The target is a HicB-like antitoxin of toxin-antitoxin system domain-containing protein from Pseudomonadota.

Target sequence: MQYPAVFSPDPSGGYVVTFPDIPEAITQGDTESEAICMAEDALVTALDFYFEDRRQVPAPSRPQFGQRLVALPAELAERVRSLNAALGRQGLGAFQA

Starting minibinder: MSRRYIFTLRDDNGEIYPYDAADILRAVKKGNLEVFPESLRPKIKKAKKYLKEYFEEFFEKNQ

Modelled complex:
């Protein structure tokens, strides 16, 4: 399970990283390598709030040109699938009532 | 359901700080970055434009 991320370069060096599908996740790295590591951390951090709030996690979009895919750890990807399946079986009516 | 936008920053020692992005934007608007560790202030400045764009409507309403 991989989410597209936007790496926006800063003129003084480094990148701000955002996720089109997970707008709650924002980070920054001073190098491309640091920004990649921080993107993984920021995605995990944002998903913890989805789990806490029991919100359906948005499915990954197709990457647009220039966007980079960021992988979830396998354990977390399974938690996402289990949460979304449980919410689907219980019906979205509990959230929309 | 509240949305919490989390701006995660790493300092020069590798310490990771998950900030509420709204708190960062509020401090940047007031010009008061002194509440943040000195090593993080340049990183916060780089992100100011993106945070402002994401929170323009909410920021105006929250005052």
């Amino acid at each position: 399970m991989q989410y597209p991320a936007v790496f926006s370069p800063d003129p003084s060096g480094g990148y701000v990283v955002t996720f089109p599908d997970i707008p709650e996740a924002i980070t920054q790295g001073d190098t491309e390598s640091e920004a990649i590591c921080m993107a993984e951390d920021a995605l995990v951090t944002a998903l913890d709030f989805y789990f806490e709030d029991r919100r359906q996690v948005p499915a990954p979009s197709r990457p647009q040109f220039g966007q980079r895919l960021v992988a979830l750890p396998a354990e977390l990807a399974e938690r996402v699938r289990s949460l979304n399946a449980a919410l689907g079986r219980q019906g979205l009516g509990a959230f929309q009532a | 359901m509240s949305r919490r936008y989390i701006f995660t920053l790493r300092d020069d020692n590798g310490e990771i700080y998950p900030y509420d992005a709204a708190d960062i934007l509020r401090a940047v608007k007031k010009g008061n970055l002194e509440v943040f560790p000195e090593s993080l202030r340049p990183k916060i400045k780089k992100a100011k434009k993106y945070l402002k764009e994401y929170f323009e409507e909410f920021f105006e309403k929250n005052q």

All structures and outcomes here were predicted by computation; none was measured in an assay.

## Mutant 1

Tyr5→Phe/Lys30→Arg: a better predicted binder, and the new incumbent. Without its hydroxyl, the ring at loop position 5 still lay against target Pro23, Glu24 and Ile26. Position 30, in the first helix, had no lasting contact either way. Binder Lys43 and Lys46 lost salt bridges, so the contacts did not readily explain the gain.

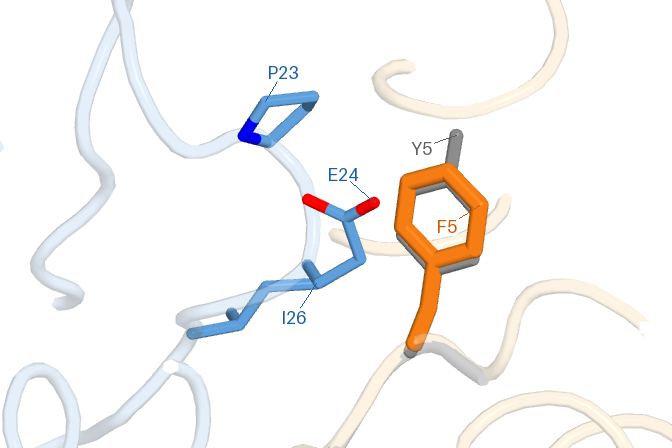
Tyr5→Phe beside target Pro23, Glu24 and Ile26, with the old side chain gray, the new one orange and target residues blue. Throughout, dashed lines are the polar contacts of just the one model drawn; the text counts only contacts that most of the models share.

## Mutant 2

Predicted affinity for Thr8→Gln/Leu9→His was severely compromised. In the binder's first strand, Thr8 had hydrogen-bonded through its backbone to target Ile26 and Thr27, while Leu9 only grazed Gln28 and Met38. The mutant could not be placed reliably, perhaps because the new side chains disturbed the strand pairing.

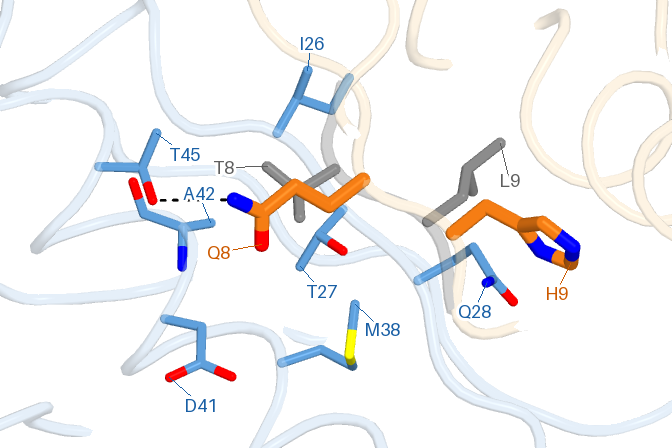
Thr8→Gln/Leu9→His near target Ile26, Thr27, Gln28 and Met38.

## Mutant 3

With Thr8→Ala/Phe55→Leu, modelled binding came out stronger than for the incumbent, and both substitutions were kept. Ala8 gave up contact with target Met38 but preserved the backbone hydrogen bonds, and binder Ile6 now reached target Thr45. A smaller side chain may have let the strand settle, though position 55, in the second helix and without steady target contact, could have contributed.

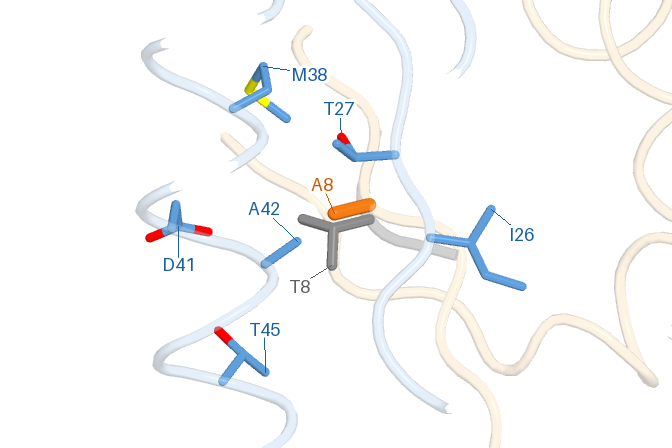
Thr8→Ala near target Ile26, Thr27, Met38 and Thr45.

## Mutant 4

Arg3→Trp/Phe7→Ser: a far worse predicted binder, with no dependable placement. Arg3, in the opening loop, had formed a salt bridge with target Glu24, and Phe7 had covered Ile26, Thr27 and Gln28 on the target strand. Tryptophan lacks the charge and serine the hydrophobic surface; either loss could have mattered.

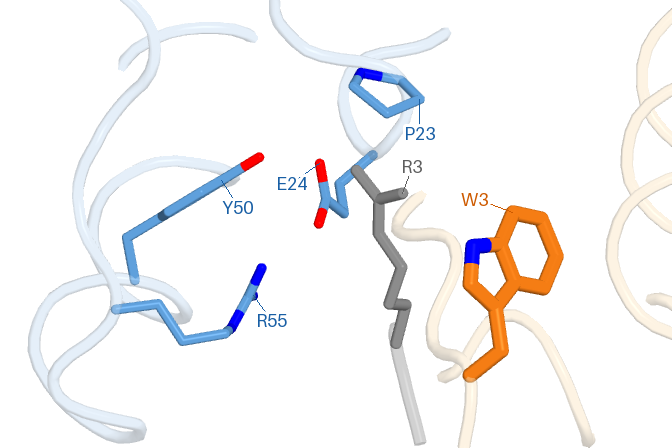
Arg3→Trp near target Pro23, Glu24 and Arg55.

## Mutant 5

Computed affinity for Arg3→Glu/Phe7→Val was compromised. The salt bridge to target Glu24 gave way to two neighbouring negative charges, and Val7 reached only Ile26. Repulsion was a plausible cause, but this pair alone could not separate it from the loss of the ring.

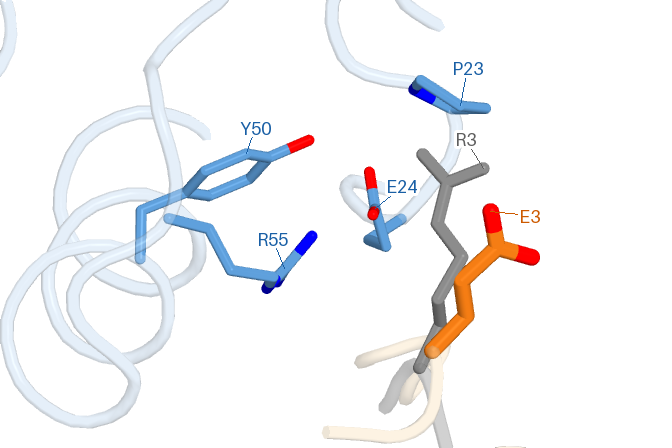
Arg3→Glu near target Glu24 and Arg55.

## Mutant 6

With Phe5→Gly/Phe58→Tyr, predicted binding came out far weaker than for the incumbent. Both phenylalanines had rested against target Pro23, and no trustworthy complex emerged without them. Glycine removes the side chain and loosens the loop, making it the likelier culprit, though neither substitution was tried alone.

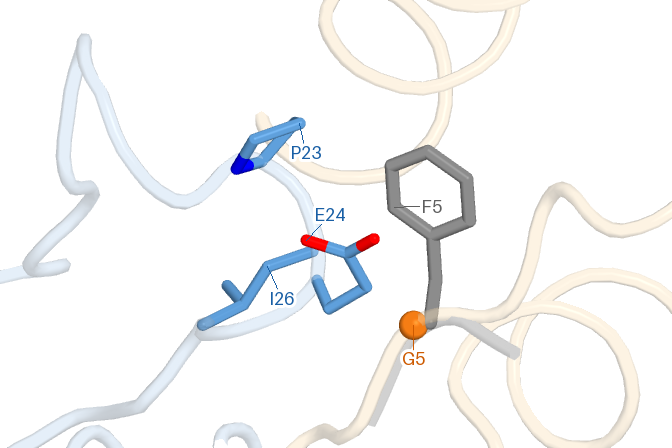
Phe5→Gly beside target Pro23, Glu24 and Ile26.

## Mutant 7

Arg3→Glu/Tyr50→Val: a worse binder in the prediction. Position 3 again lost its salt bridge to target Glu24. In the second helix, binder Tyr50 had hydrogen-bonded to target Ser8 and spanned Val16 and Thr18, whereas the short, nonpolar valine touched only Val16.

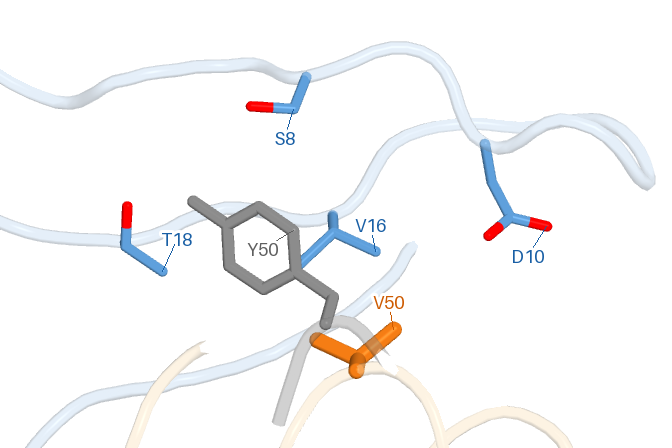
Tyr50→Val near target Ser8, Val16 and Thr18.

## Mutant 8

Expected affinity for Leu9→Ile/Phe58→Leu was reduced. Position 9 stayed peripheral, while Leu58 merely brushed target Pro23, where the ring had sat. Binder Phe5 and Leu51 also lost contact with target Ile26, suggesting that Phe58 helped hold this hydrophobic cluster together.

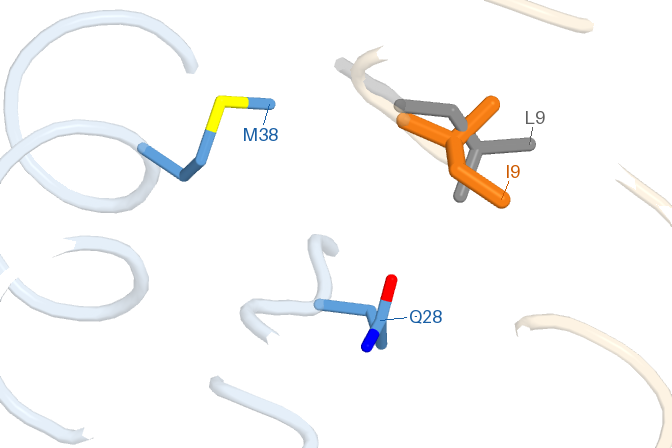
Leu9→Ile near target Gln28 and Met38.

## Mutant 9

With Phe7→Leu/Ala8→Arg, computed binding was far weaker than the incumbent's. Arg8 gained a salt bridge to target Asp41 and a hydrogen bond to Thr45, but binder Ile16 and Ile6 lost their respective contacts with those residues, and Leu7 fell short of target Gln28. The long arginine may have displaced more useful packing.

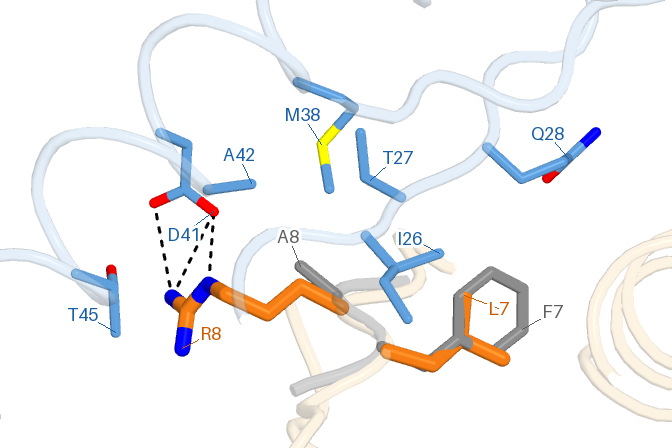
Phe7→Leu/Ala8→Arg near target Ile26, Gln28, Asp41 and Thr45.

## Mutant 10

Phe5→Tyr/Ala47→Val: a much poorer predicted binder, without a credible bound arrangement. The starting design had accommodated Tyr5, which pointed suspicion at Val47. Ala47, in the second helix, had just skimmed target Val16, and a branched side chain may have crowded that spot or strained the helix.

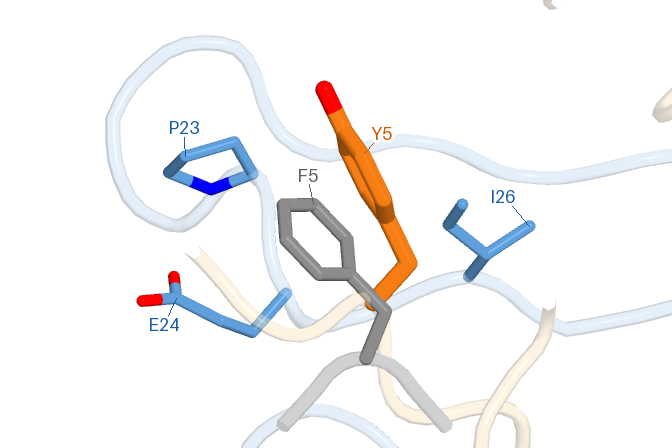
Phe5→Tyr beside target Pro23, Glu24 and Ile26.

## Mutant 11

Modelled affinity for Asp11→Asn/Lys52→Glu was compromised. Neither strand position 11 nor helix position 52 engaged the target consistently, before or after. Binder Phe5 lost target Ile26, and binder Lys43 its salt bridge to Glu34, but the contacts offered no direct explanation.

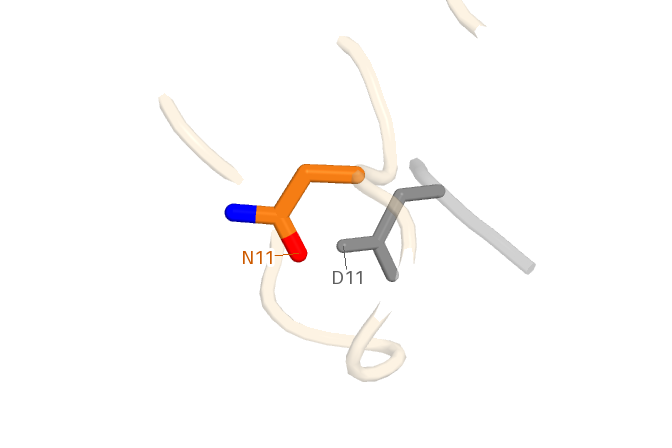
Asp11→Asn, with no target residue close enough to draw.

## Mutant 12

With Arg4→Leu/Tyr54→Leu, predicted binding fell far below the incumbent's, and the binder's position became uncertain. Loop residue Arg4 had lain along target Phe49 and paired with Glu52. Tyr54, in the second helix, had contacted target Thr18, Pro23 and Ile26 and hydrogen-bonded to the Pro23 backbone. Leucine could supply neither polar interaction.

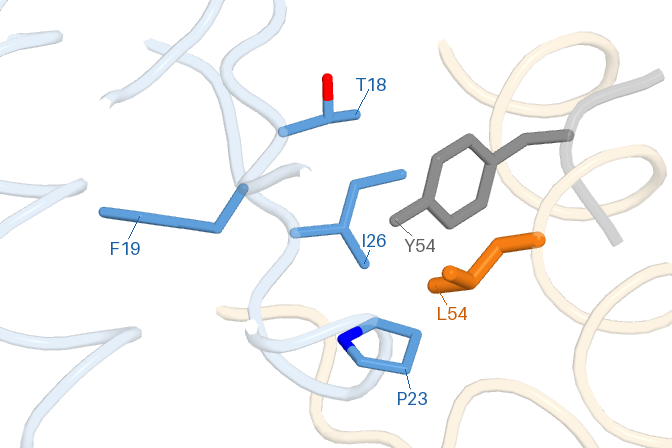
Tyr54→Leu near target Thr18, Pro23 and Ile26.

## Mutant 13

Ala8→Ser/Tyr54→Lys: a far worse binder as modelled. The new serine preserved the strand's backbone hydrogen bonds, although binder Ile6 lost target Thr45. Lys54 retained only target Thr18, suggesting that a flexible, charged chain was a poor replacement for a ring over Pro23 and Ile26.

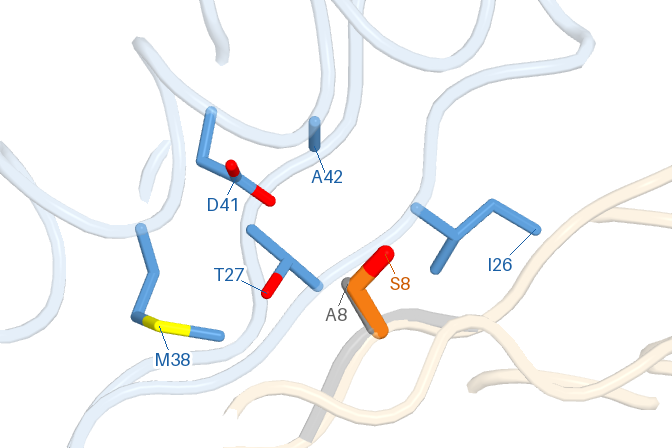
Ala8→Ser near target Ile26, Thr27 and Ala42.

## Mutant 14

Predicted affinity for Ile6→Val/Leu9→Phe dropped sharply. Val6 kept the backbone pairing with target Glu24 and Ile26 but, one carbon shorter, no longer reached Ala42 on the target helix. Phe9 settled against target Gln28. Thinner packing at 6, added bulk at 9, or both may have been responsible.

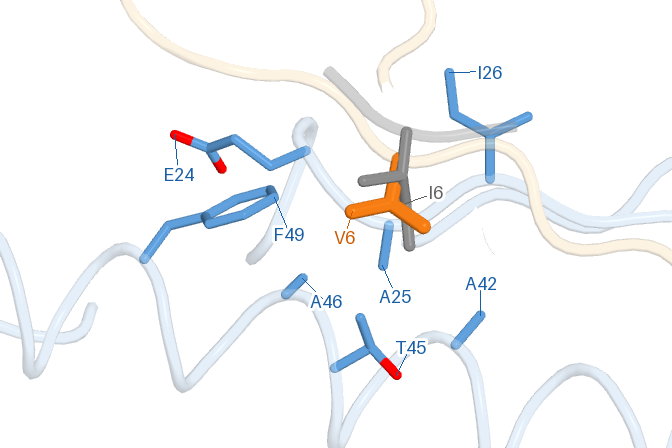
Ile6→Val near target Ile26, Ala42, Thr45 and Phe49.

## Mutant 15

With Ile16→Asn/Tyr54→Phe, expected binding came out much weaker than for the incumbent. Asn16, in the second strand, kept target Met38 and hydrogen-bonded to Asp41. Phe54 lost the bond to the target Pro23 backbone and contacted only Ile26. The hydroxyl may have anchored the ring, though the polar substitution at 16 could share the blame.

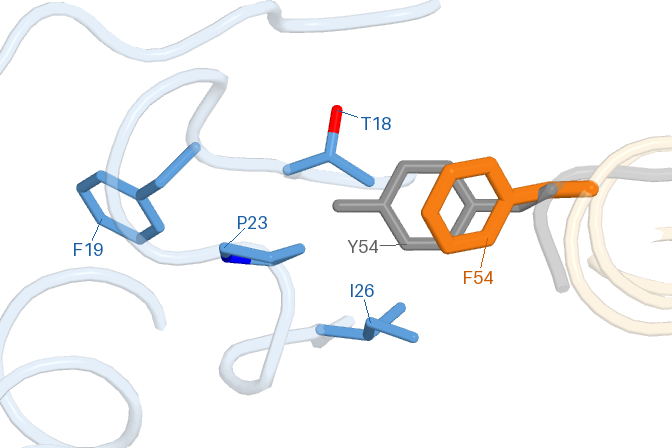
Tyr54→Phe near target Thr18, Pro23 and Ile26.

## Mutant 16

Computed affinity for Lys43→Gln/Tyr50→Leu was badly compromised. Neutral Gln43, in the second helix, traded salt bridges with target Asp30 and Glu34 for a hydrogen bond to Gln28. Leu50, like valine earlier, held only target Val16, consistent with this site preferring tyrosine's reach and hydroxyl.

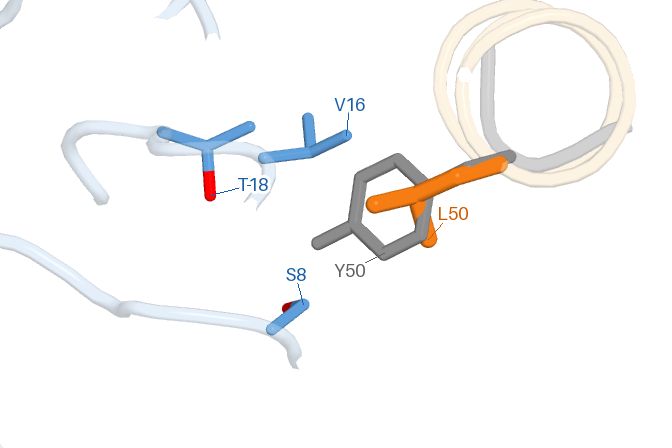
Tyr50→Leu near target Ser8, Val16 and Thr18.

## Mutant 17

With Ile6→Val/Phe58→Ser, modelled binding was weaker than the incumbent's. Val6 again lost target Ala42, and the small Ser58 scarcely reached Pro23. The penalty was milder than with Ile6→Val/Leu9→Phe, hinting that Phe9 had carried a cost of its own.

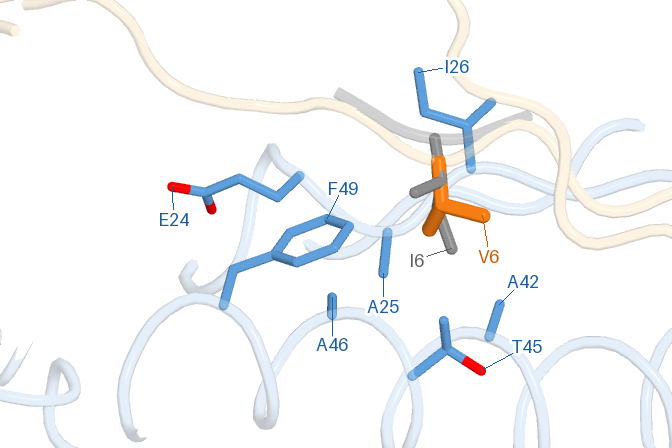
Ile6→Val near target Ala42, Thr45 and Phe49.

## Mutant 18

Met1→Ser/Phe7→Val: a better predicted binder, which became the incumbent. The terminal residue made no persistent contact in either form. Val7 touched only target Ile26, but binder Ala8 gained Ala42, and binder Lys46 switched its salt bridge from target Asp30 to Asp10. Valine's preference for strands may have helped. The ring was evidently dispensable, implicating Glu3 in the earlier Arg3→Glu/Phe7→Val result.

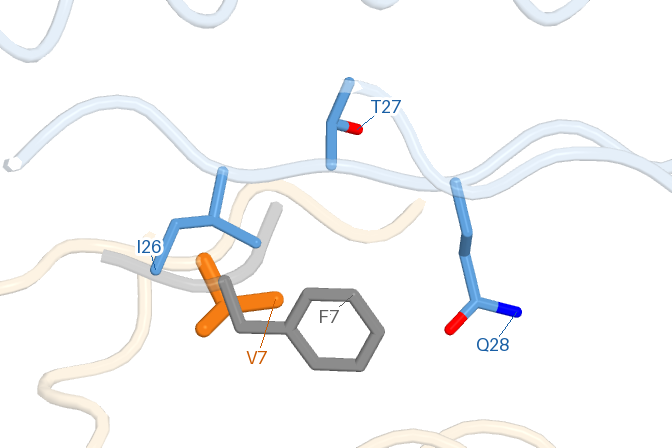
Phe7→Val beside target Ile26, Thr27 and Gln28.

## Mutant 19

Predicted affinity for Val7→Ile/Tyr54→Leu was greatly reduced, and no reliable complex was obtained. Isoleucine added just one carbon at a position facing target Ile26, whereas leucine removed the ring and hydroxyl that had engaged Pro23. Given the other replacements of Tyr54, its loss seemed the likelier cause.

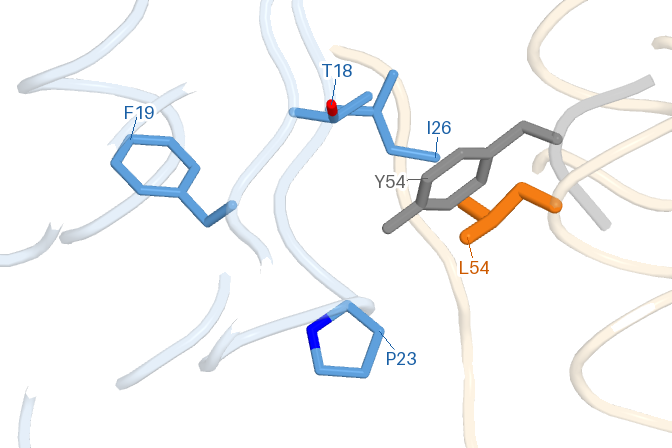
Tyr54→Leu beside target Thr18, Phe19, Pro23 and Ile26.

## What the predictions favor

The best design was mutant 18, which carried Met1→Ser/Tyr5→Phe/Phe7→Val/Thr8→Ala/Lys30→Arg/Phe55→Leu and was predicted to bind far better than the start.

Final sequence: SSRRFIVALRDDNGEIYPYDAADILRAVKRGNLEVFPESLRPKIKKAKKYLKEYLEEFFEKNQ

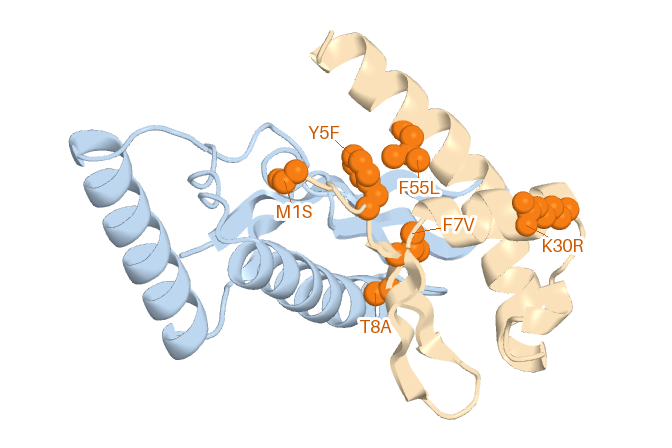
The final complex, with the target pale blue, the binder pale orange and side chains that differ from the start as orange spheres.

The predictions favor a binder strand whose backbone, at positions 6 and 8, pairs with target Glu24, Ile26 and Thr27. Its preferred side chains were isoleucine at 6, facing the target helix, valine at 7 and a small alanine at 8. In the preceding loop, the best design kept a positive Arg3 beside target Glu24, Arg4 along Phe49 and an aromatic Phe5 over Pro23 and Ile26.

On the second helix, they favor tyrosines at 50 and 54, each combining broad packing with a hydrogen bond, supported by hydrophobic Leu51 and Phe58 and by Lys46 near the target's acidic residues. Every mutant that replaced Tyr54 fared far worse. Because substitutions came in pairs, these individual preferences remain inferences, but the predictions argue against an acid at 3, glycine at 5, a shorter side chain at 6 or 58, a long one at 8, extra bulk at 47, and the loss of either tyrosine.